# Designing an antibody Fv against Rz1 lytic protein

Target, bacterial Rz1 lytic protein: MTVLPLMLLVLSLTGCGSTKTEYVSAPHVPIPASLTADCPIPDIPDKMTWGDIAEYNIELMSVIKACNLDKRAIREIEAERVK

Starting binder, with heavy and light chains each numbered sequentially: VH: EVQLVQSGAEVKKPGASVKVSCKASGYTFTSSWMYWVRQAPGQGLEWIGEILPYNGATNFNEKFKSRATLTVDTSTSTAYLELSSLRSEDTAVYYCARRLFPEYWGQGTLVTVSS VL: DIQMTQSPSSLSASVGDRVTITCKASQNINSRLAWFQQKPGKAPKGLIYSASSLYSGVPSRFSGSGSGTDFTLTISSLQPEDFATYYCQQYYGTPWTFGQGTKVEIK

All structures and binding changes described here are computed predictions, not measurements.

## Methionine in place of heavy Ala57, tyrosine in place of heavy Arg98

Heavy Ala57 grazes target Ala66 and Leu69, and heavy Arg98 grazes target Asp43. Is this candidate an upgrade?

Result: No, a large predicted downgrade. The complex cannot be modelled reliably, leaving the cause unclear. The starting design remains the baseline.

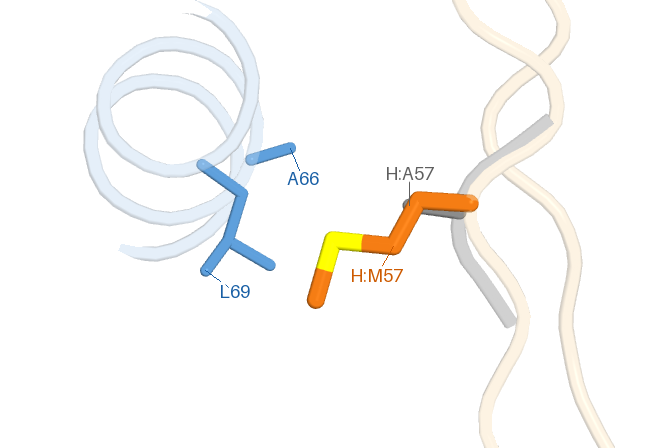
Methionine (orange, new) in place of heavy Ala57 (gray, old), with target Ala66 and Leu69 (blue). Only one of the repeated predictions is pictured each time, with dashes for its possible hydrogen bonds; the text follows the consensus of the predictions, so the two can differ.

## Histidines in place of heavy Ser32 and Tyr54

Heavy Ser32 just reaches target Glu59. Heavy Tyr54 lies against target Asp38, Cys39, Pro40 and Cys67, hydrogen-bonding to Asp70 and the Ala37 backbone. Does this candidate bind better?

Result: Yes, predicted binding goes up, and both histidines join the baseline. Heavy His32 rests against target Pro42 and Asp43, bonding to the latter's backbone, while heavy His54 keeps target Pro40 and Asp70. The added hold on the target's loop may outweigh the lost tyrosine contacts.

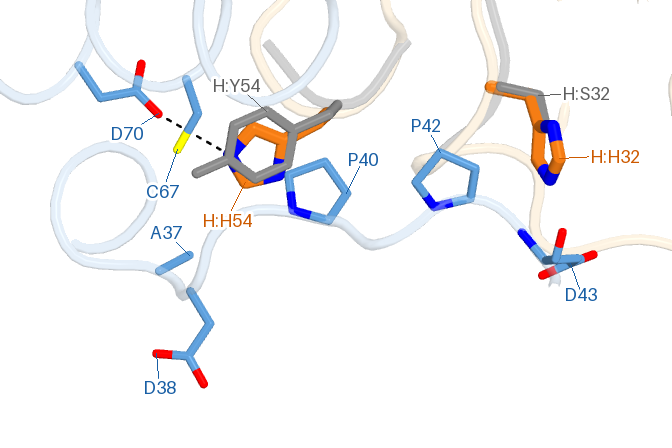
Histidines in place of heavy Ser32 and Tyr54, with target Pro40, Pro42, Asp43 and Asp70.

## Serine in place of heavy Asn55, tryptophan in place of light Tyr49

Heavy Asn55 hydrogen-bonds to target Asp70 and the Ala66 backbone, and light Tyr49 to target Asp52. In which direction do these substitutions push binding?

Result: Sharply downward, in the prediction. No dependable binding arrangement emerges. Serine may be too short to bridge asparagine's partners, or tryptophan too bulky.

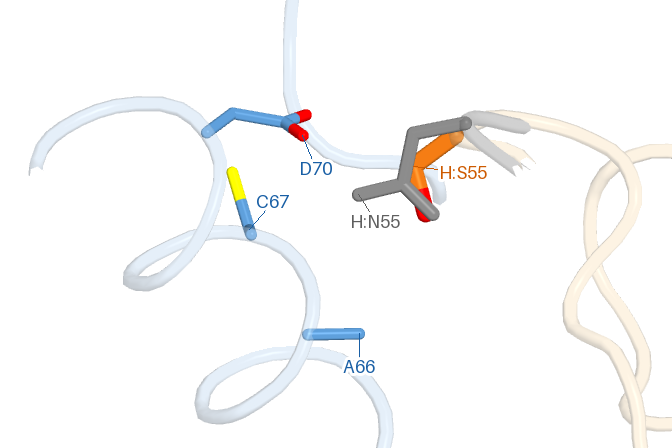
Serine in place of heavy Asn55, with target Ala66, Cys67 and Asp70.

## Phenylalanine, valine, aspartate and tyrosine in place of heavy Thr30, Leu52, Ala57 and Phe101, respectively

Heavy Thr30 grazes target Pro40, and heavy Ala57 target Ala66 and Leu69. Heavy Leu52 meets target Val63, while heavy Phe101 nestles among target Pro45, Asp52, Glu55 and Tyr56. What is the verdict?

Result: Highly detrimental to predicted binding. The binder's placement is uncertain, but adding a negative charge and a buried hydroxyl could be costly against this acidic surface.

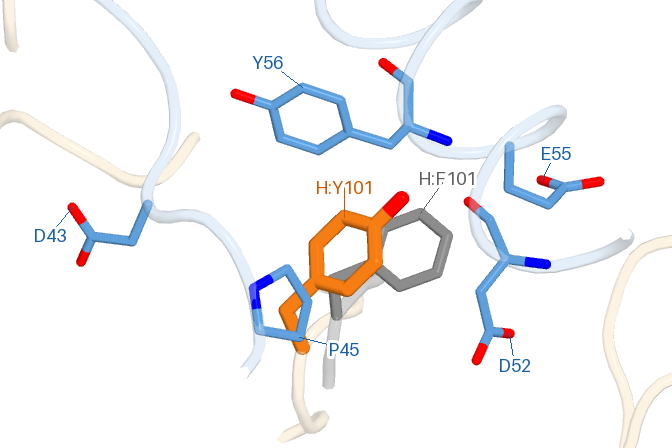
Tyrosine in place of heavy Phe101, overlaid on the baseline pose with target Pro45, Asp52 and Tyr56.

## Aspartate in place of heavy Ser31, asparagine in place of heavy Tyr35

In CDR-H1, heavy Ser31 hydrogen-bonds to the target's Ile41 backbone, while heavy Tyr35 makes no lasting contact. Is this pair an upgrade?

Result: No, a large computed downgrade. Heavy Asp31 keeps the bond and adds packing against target Pro40 and Ile41, so contacts do not explain the loss. Charge repulsion or weakened support within the antibody might.

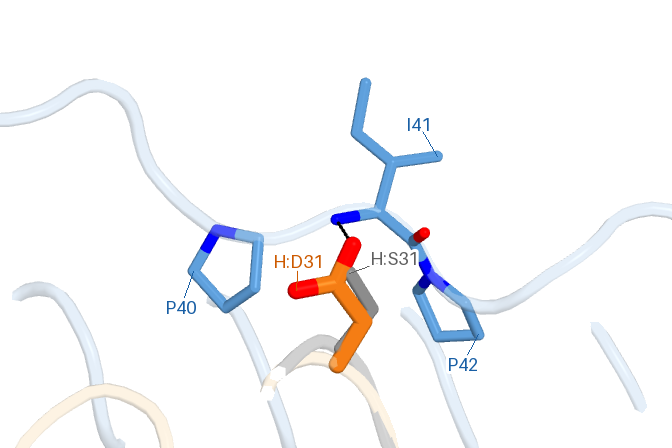
Aspartate in place of heavy Ser31, with target Pro40, Ile41 and Pro42.

## Alanine, leucine and isoleucine in place of heavy Thr28, Tyr35 and Leu52; aspartate in place of light Tyr91

Heavy Thr28 hydrogen-bonds to target Asp43, and light Tyr91 to target Glu55. Heavy Leu52 touches target Val63, and heavy Tyr35 has no regular partner. Does binding improve?

Result: No, it is predicted to be far worse, without a trustworthy structure. One suspect is light Asp91, which could repel target Glu55.

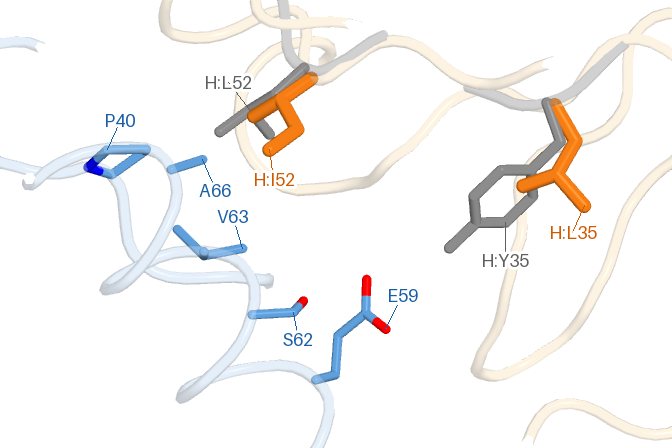
Isoleucine and leucine in place of heavy Leu52 and Tyr35, overlaid on the baseline pose with target Glu59 and Val63.

## Isoleucine in place of heavy Thr28, threonine in place of light Tyr49

Heavy Thr28 bonds to target Asp43 through both backbone and side chain. Light Tyr49 leans on and bonds to target Asp52. Which way does binding move?

Result: Downward, as modelled. Heavy Ile28 only brushes target Asp43, light Thr49 contacts target Glu55, and light Arg32 loses its salt bridge to that glutamate. The lost polar contacts probably contribute.

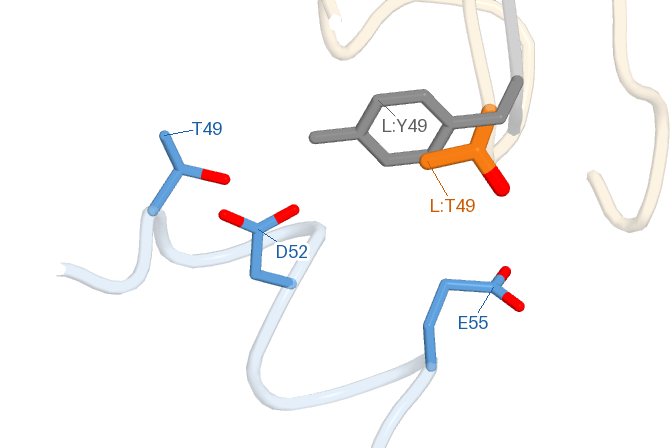
Threonine in place of light Tyr49, with target Thr49, Asp52 and Glu55.

## Leucine, glutamine, lysine and histidine in place of light Tyr49, Tyr55, Tyr91 and Trp96

Light Tyr49 and Tyr91 hydrogen-bond to target Asp52 and Glu55, respectively. The other two lack consistent target contacts. What is the verdict?

Result: Beneficial in the prediction, and all four carry forward. Of these, only light Leu49 steadily touches the target, at Glu55. Heavy Arg99 gains a hydrogen bond to target Ser62, and heavy Leu100 packs against target Glu59. Lysine's charge may suit this acidic helix, though no substitution is tested alone.

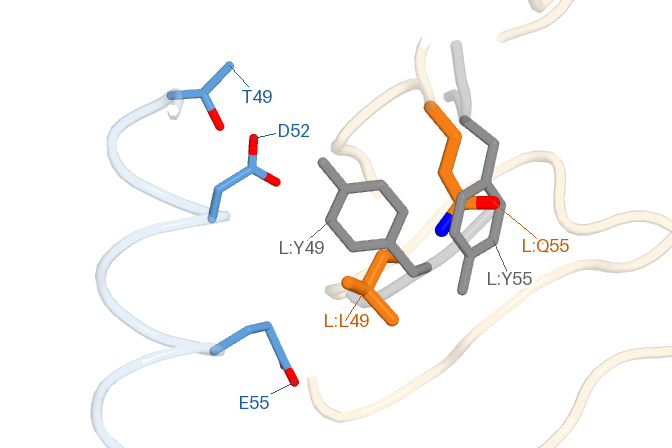
Leucine and glutamine in place of light Tyr49 and Tyr55, with target Asp52 and Glu55.

## Glycines in place of heavy Asn55 and Ala57, tryptophan in place of heavy Phe101, lysine in place of light Arg32

Heavy Asn55 bridges target Ala66 and Asp70, with heavy Ala57 brushing the same helix. Heavy Phe101 sits among target Pro45, Asp52, Glu55 and Tyr56. Light Arg32 salt-bridges target Glu55 and touches Ile58. Is this candidate an upgrade?

Result: No, a steep predicted downgrade, with no convincing complex. The glycines may loosen CDR-H2, and tryptophan may overfill phenylalanine's space.

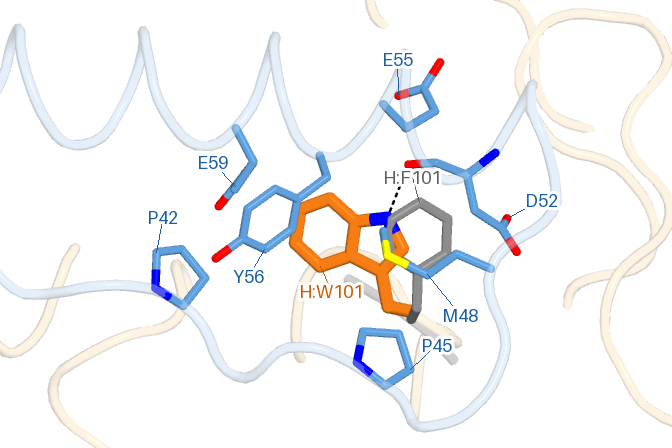
Tryptophan in place of heavy Phe101, with target Pro45, Asp52, Glu55 and Tyr56.

## Serine in place of heavy His32, tyrosine in place of heavy His54

Heavy His32 holds target Pro42 and Asp43, and heavy His54 holds target Pro40 and Asp70. Does restoring the original residues improve binding?

Result: No, this candidate is expected to bind worse. Tyrosine regains its broad contacts, but serine has no stable partner, again suggesting that the hold on target Pro42 and Asp43 matters more.

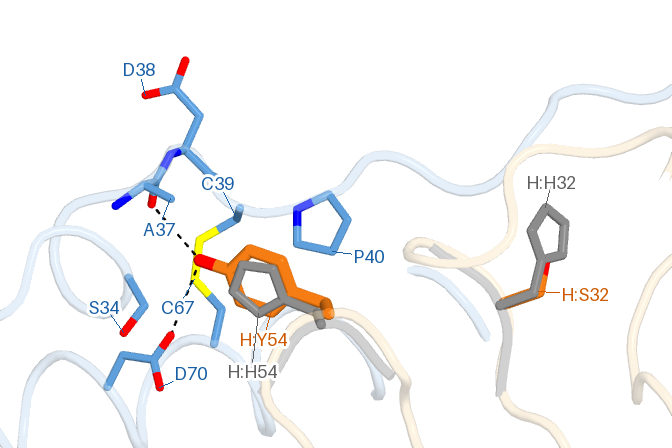
Serine and tyrosine in place of heavy His32 and His54, with target Asp38, Pro40 and Asp70.

## Asparagine in place of heavy Tyr27, isoleucine in place of heavy Leu100

Heavy Tyr27 skims target Asp43, and heavy Leu100 rests on target Glu59. In which direction does this pair push binding?

Result: Nowhere much; predicted binding stays about level and the baseline stands. Heavy Asn27 has no lasting contact, while heavy Ile100 meets target Glu55 and Glu59, plausibly doing leucine's job. A new salt bridge from heavy Arg98 to target Asp43 brings no evident net gain.

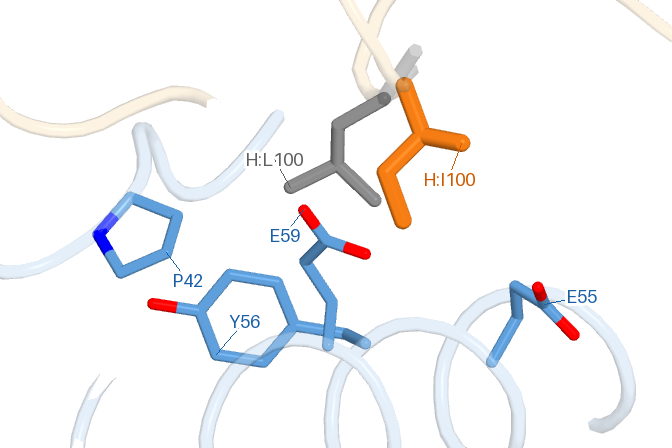
Isoleucine in place of heavy Leu100, with target Glu55, Tyr56 and Glu59.

## Tyrosine in place of heavy His32, leucine in place of heavy His54

These histidines lie against target Pro42 and Pro40 and hydrogen-bond to target Asp43 and Asp70, respectively. What is the verdict?

Result: Strongly detrimental to computed binding, and the pose is unresolved. Leucine's side chain cannot hydrogen-bond, and tyrosine may crowd the target's loop.

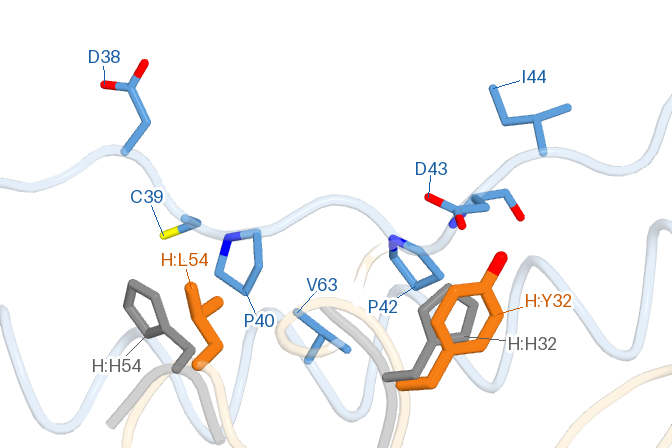
Tyrosine and leucine in place of heavy His32 and His54, overlaid on the baseline pose with target Pro40, Pro42 and Asp43.

## Alanine in place of heavy Leu52, arginine in place of heavy Asn55

In CDR-H2, heavy Leu52 covers target Val63, and heavy Asn55 bonds to target Ala66 and Asp70. Is this an upgrade?

Result: No, a major predicted downgrade. Arginine salt-bridges target Asp70, but alanine loses target Val63. Heavy Trp33 lets go of target Ser62 and Ala66, and heavy His54 loses its bond to target Asp70. One salt bridge apparently cannot repay several well-fitted contacts.

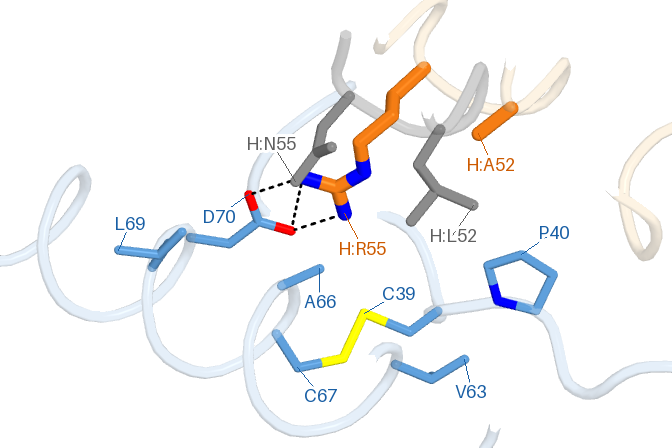
Alanine and arginine in place of heavy Leu52 and Asn55, with target Val63, Ala66 and Asp70.

## Isoleucine in place of heavy Pro102, glutamine in place of heavy Glu103

Neither CDR-H3 residue consistently touches the target. Does this candidate bind better?

Result: Yes, modelled binding goes up, making this the baseline. Contacts do not explain it: neither new residue engages the target, heavy His32 loses one bond to target Asp43, and heavy Phe101 loses target Tyr56. Removing a negative charge may ease repulsion, or removing proline may relax the loop.

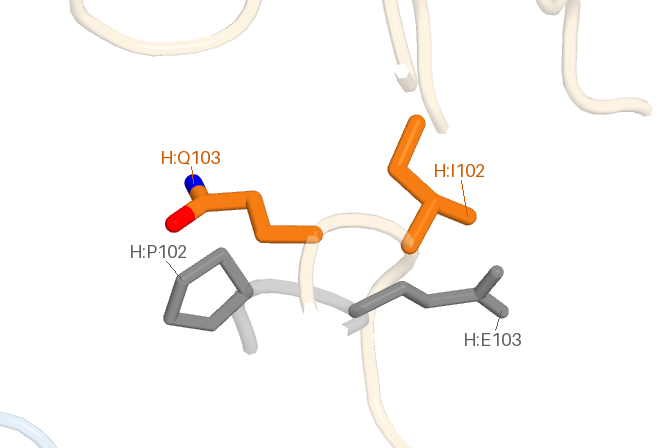
Isoleucine and glutamine in place of heavy Pro102 and Glu103, with no target residue close enough to draw.

## Serine and lysine in place of heavy His32 and Trp33; tyrosines in place of light Arg32 and Lys91

Heavy His32 contacts target Pro42 and Asp43, and heavy Trp33 target Ser62 and Ala66. In this baseline, both light residues salt-bridge target Glu55. Which way does binding move?

Result: Far downward, by prediction. No credible complex emerges, perhaps partly because neutral tyrosines cannot replace the two salt bridges.

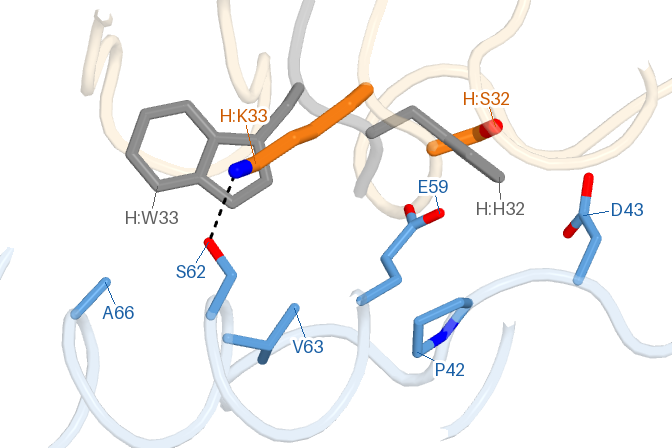
Serine and lysine in place of heavy His32 and Trp33, with target Pro42, Asp43, Ser62 and Ala66.

## Methionine in place of heavy Ser31, arginine in place of heavy Trp33

Heavy Ser31 bonds to the target's Ile41 backbone. Heavy Trp33 bonds to target Ser62 and covers Ala66. What is the verdict?

Result: Very detrimental to expected binding. Methionine packs against target Pro40 and Ile41, and arginine salt-bridges target Glu59 while keeping Ser62. However, heavy Leu52, His54 and Asn55 each lose a contact, suggesting that the longer side chains displace CDR-H2.

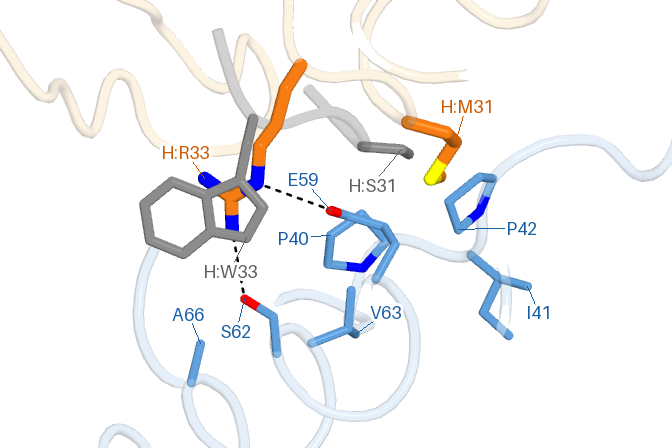
Methionine and arginine in place of heavy Ser31 and Trp33, with target Pro40, Ile41, Glu59 and Ser62.

## Leucine in place of heavy Ser31, lysine in place of heavy His32

These neighbours hydrogen-bond to the target backbone at Ile41 and Asp43, and the histidine also touches target Pro42. Is this pair an upgrade?

Result: No, a large predicted downgrade, with the binder's position in doubt. Leucine lacks serine's hydroxyl, and flexible lysine may be a poor substitute for a compact ring.

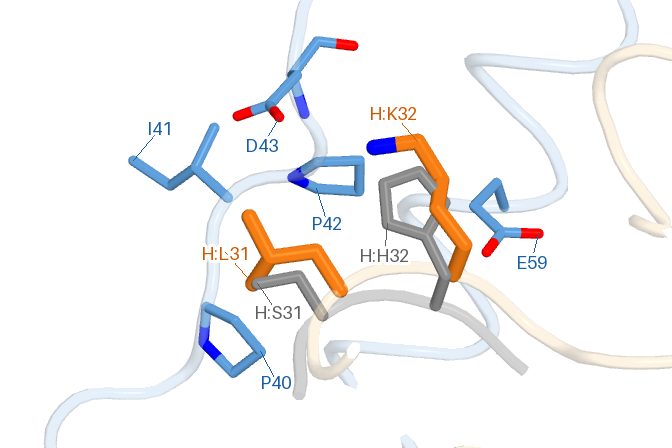
Leucine and lysine in place of heavy Ser31 and His32, with target Ile41, Pro42 and Asp43.

## The combined substitutions

The best design carries heavy His32, His54, Ile102 and Gln103 with light Leu49, Gln55, Lys91 and His96. Its predicted binding is far better than the starting design's, and its interface is modelled with confidence.

Final sequence: VH: EVQLVQSGAEVKKPGASVKVSCKASGYTFTSHWMYWVRQAPGQGLEWIGEILPHNGATNFNEKFKSRATLTVDTSTSTAYLELSSLRSEDTAVYYCARRLFIQYWGQGTLVTVSS VL: DIQMTQSPSSLSASVGDRVTITCKASQNINSRLAWFQQKPGKAPKGLILSASSLQSGVPSRFSGSGSGTDFTLTISSLQPEDFATYYCQQKYGTPHTFGQGTKVEIK

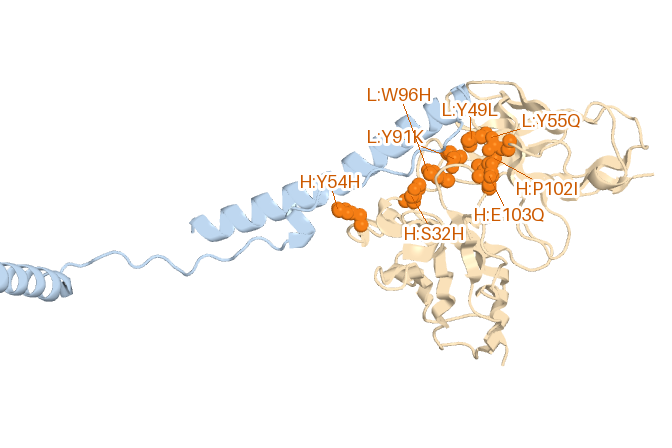
The final complex, with the target pale blue, the binder pale orange and substituted side chains as orange spheres.

## What this target wants from a binder

Along the target's Pro40 to Asp43 loop, the predictions favor compact hydrogen-bonding residues: heavy Thr28, Ser31 and the His32 and His54 pair. From target Ser62 to Asp70, they favor hydrophobic packing by heavy Trp33 and Leu52, with hydrogen bonds from heavy Trp33, His54 and Asn55.

The acidic helix suits positive partners: light Arg32 and Lys91 for target Glu55, and heavy Arg99 for target Glu59. Heavy Leu100, heavy Phe101 and light Leu49 supply nonpolar packing alongside.

The predictions argue against adding acidic residues, enlarging heavy Ser31, or trading fitted contacts for a lone salt bridge. Because every candidate combines substitutions, these preferences for individual positions remain inferences.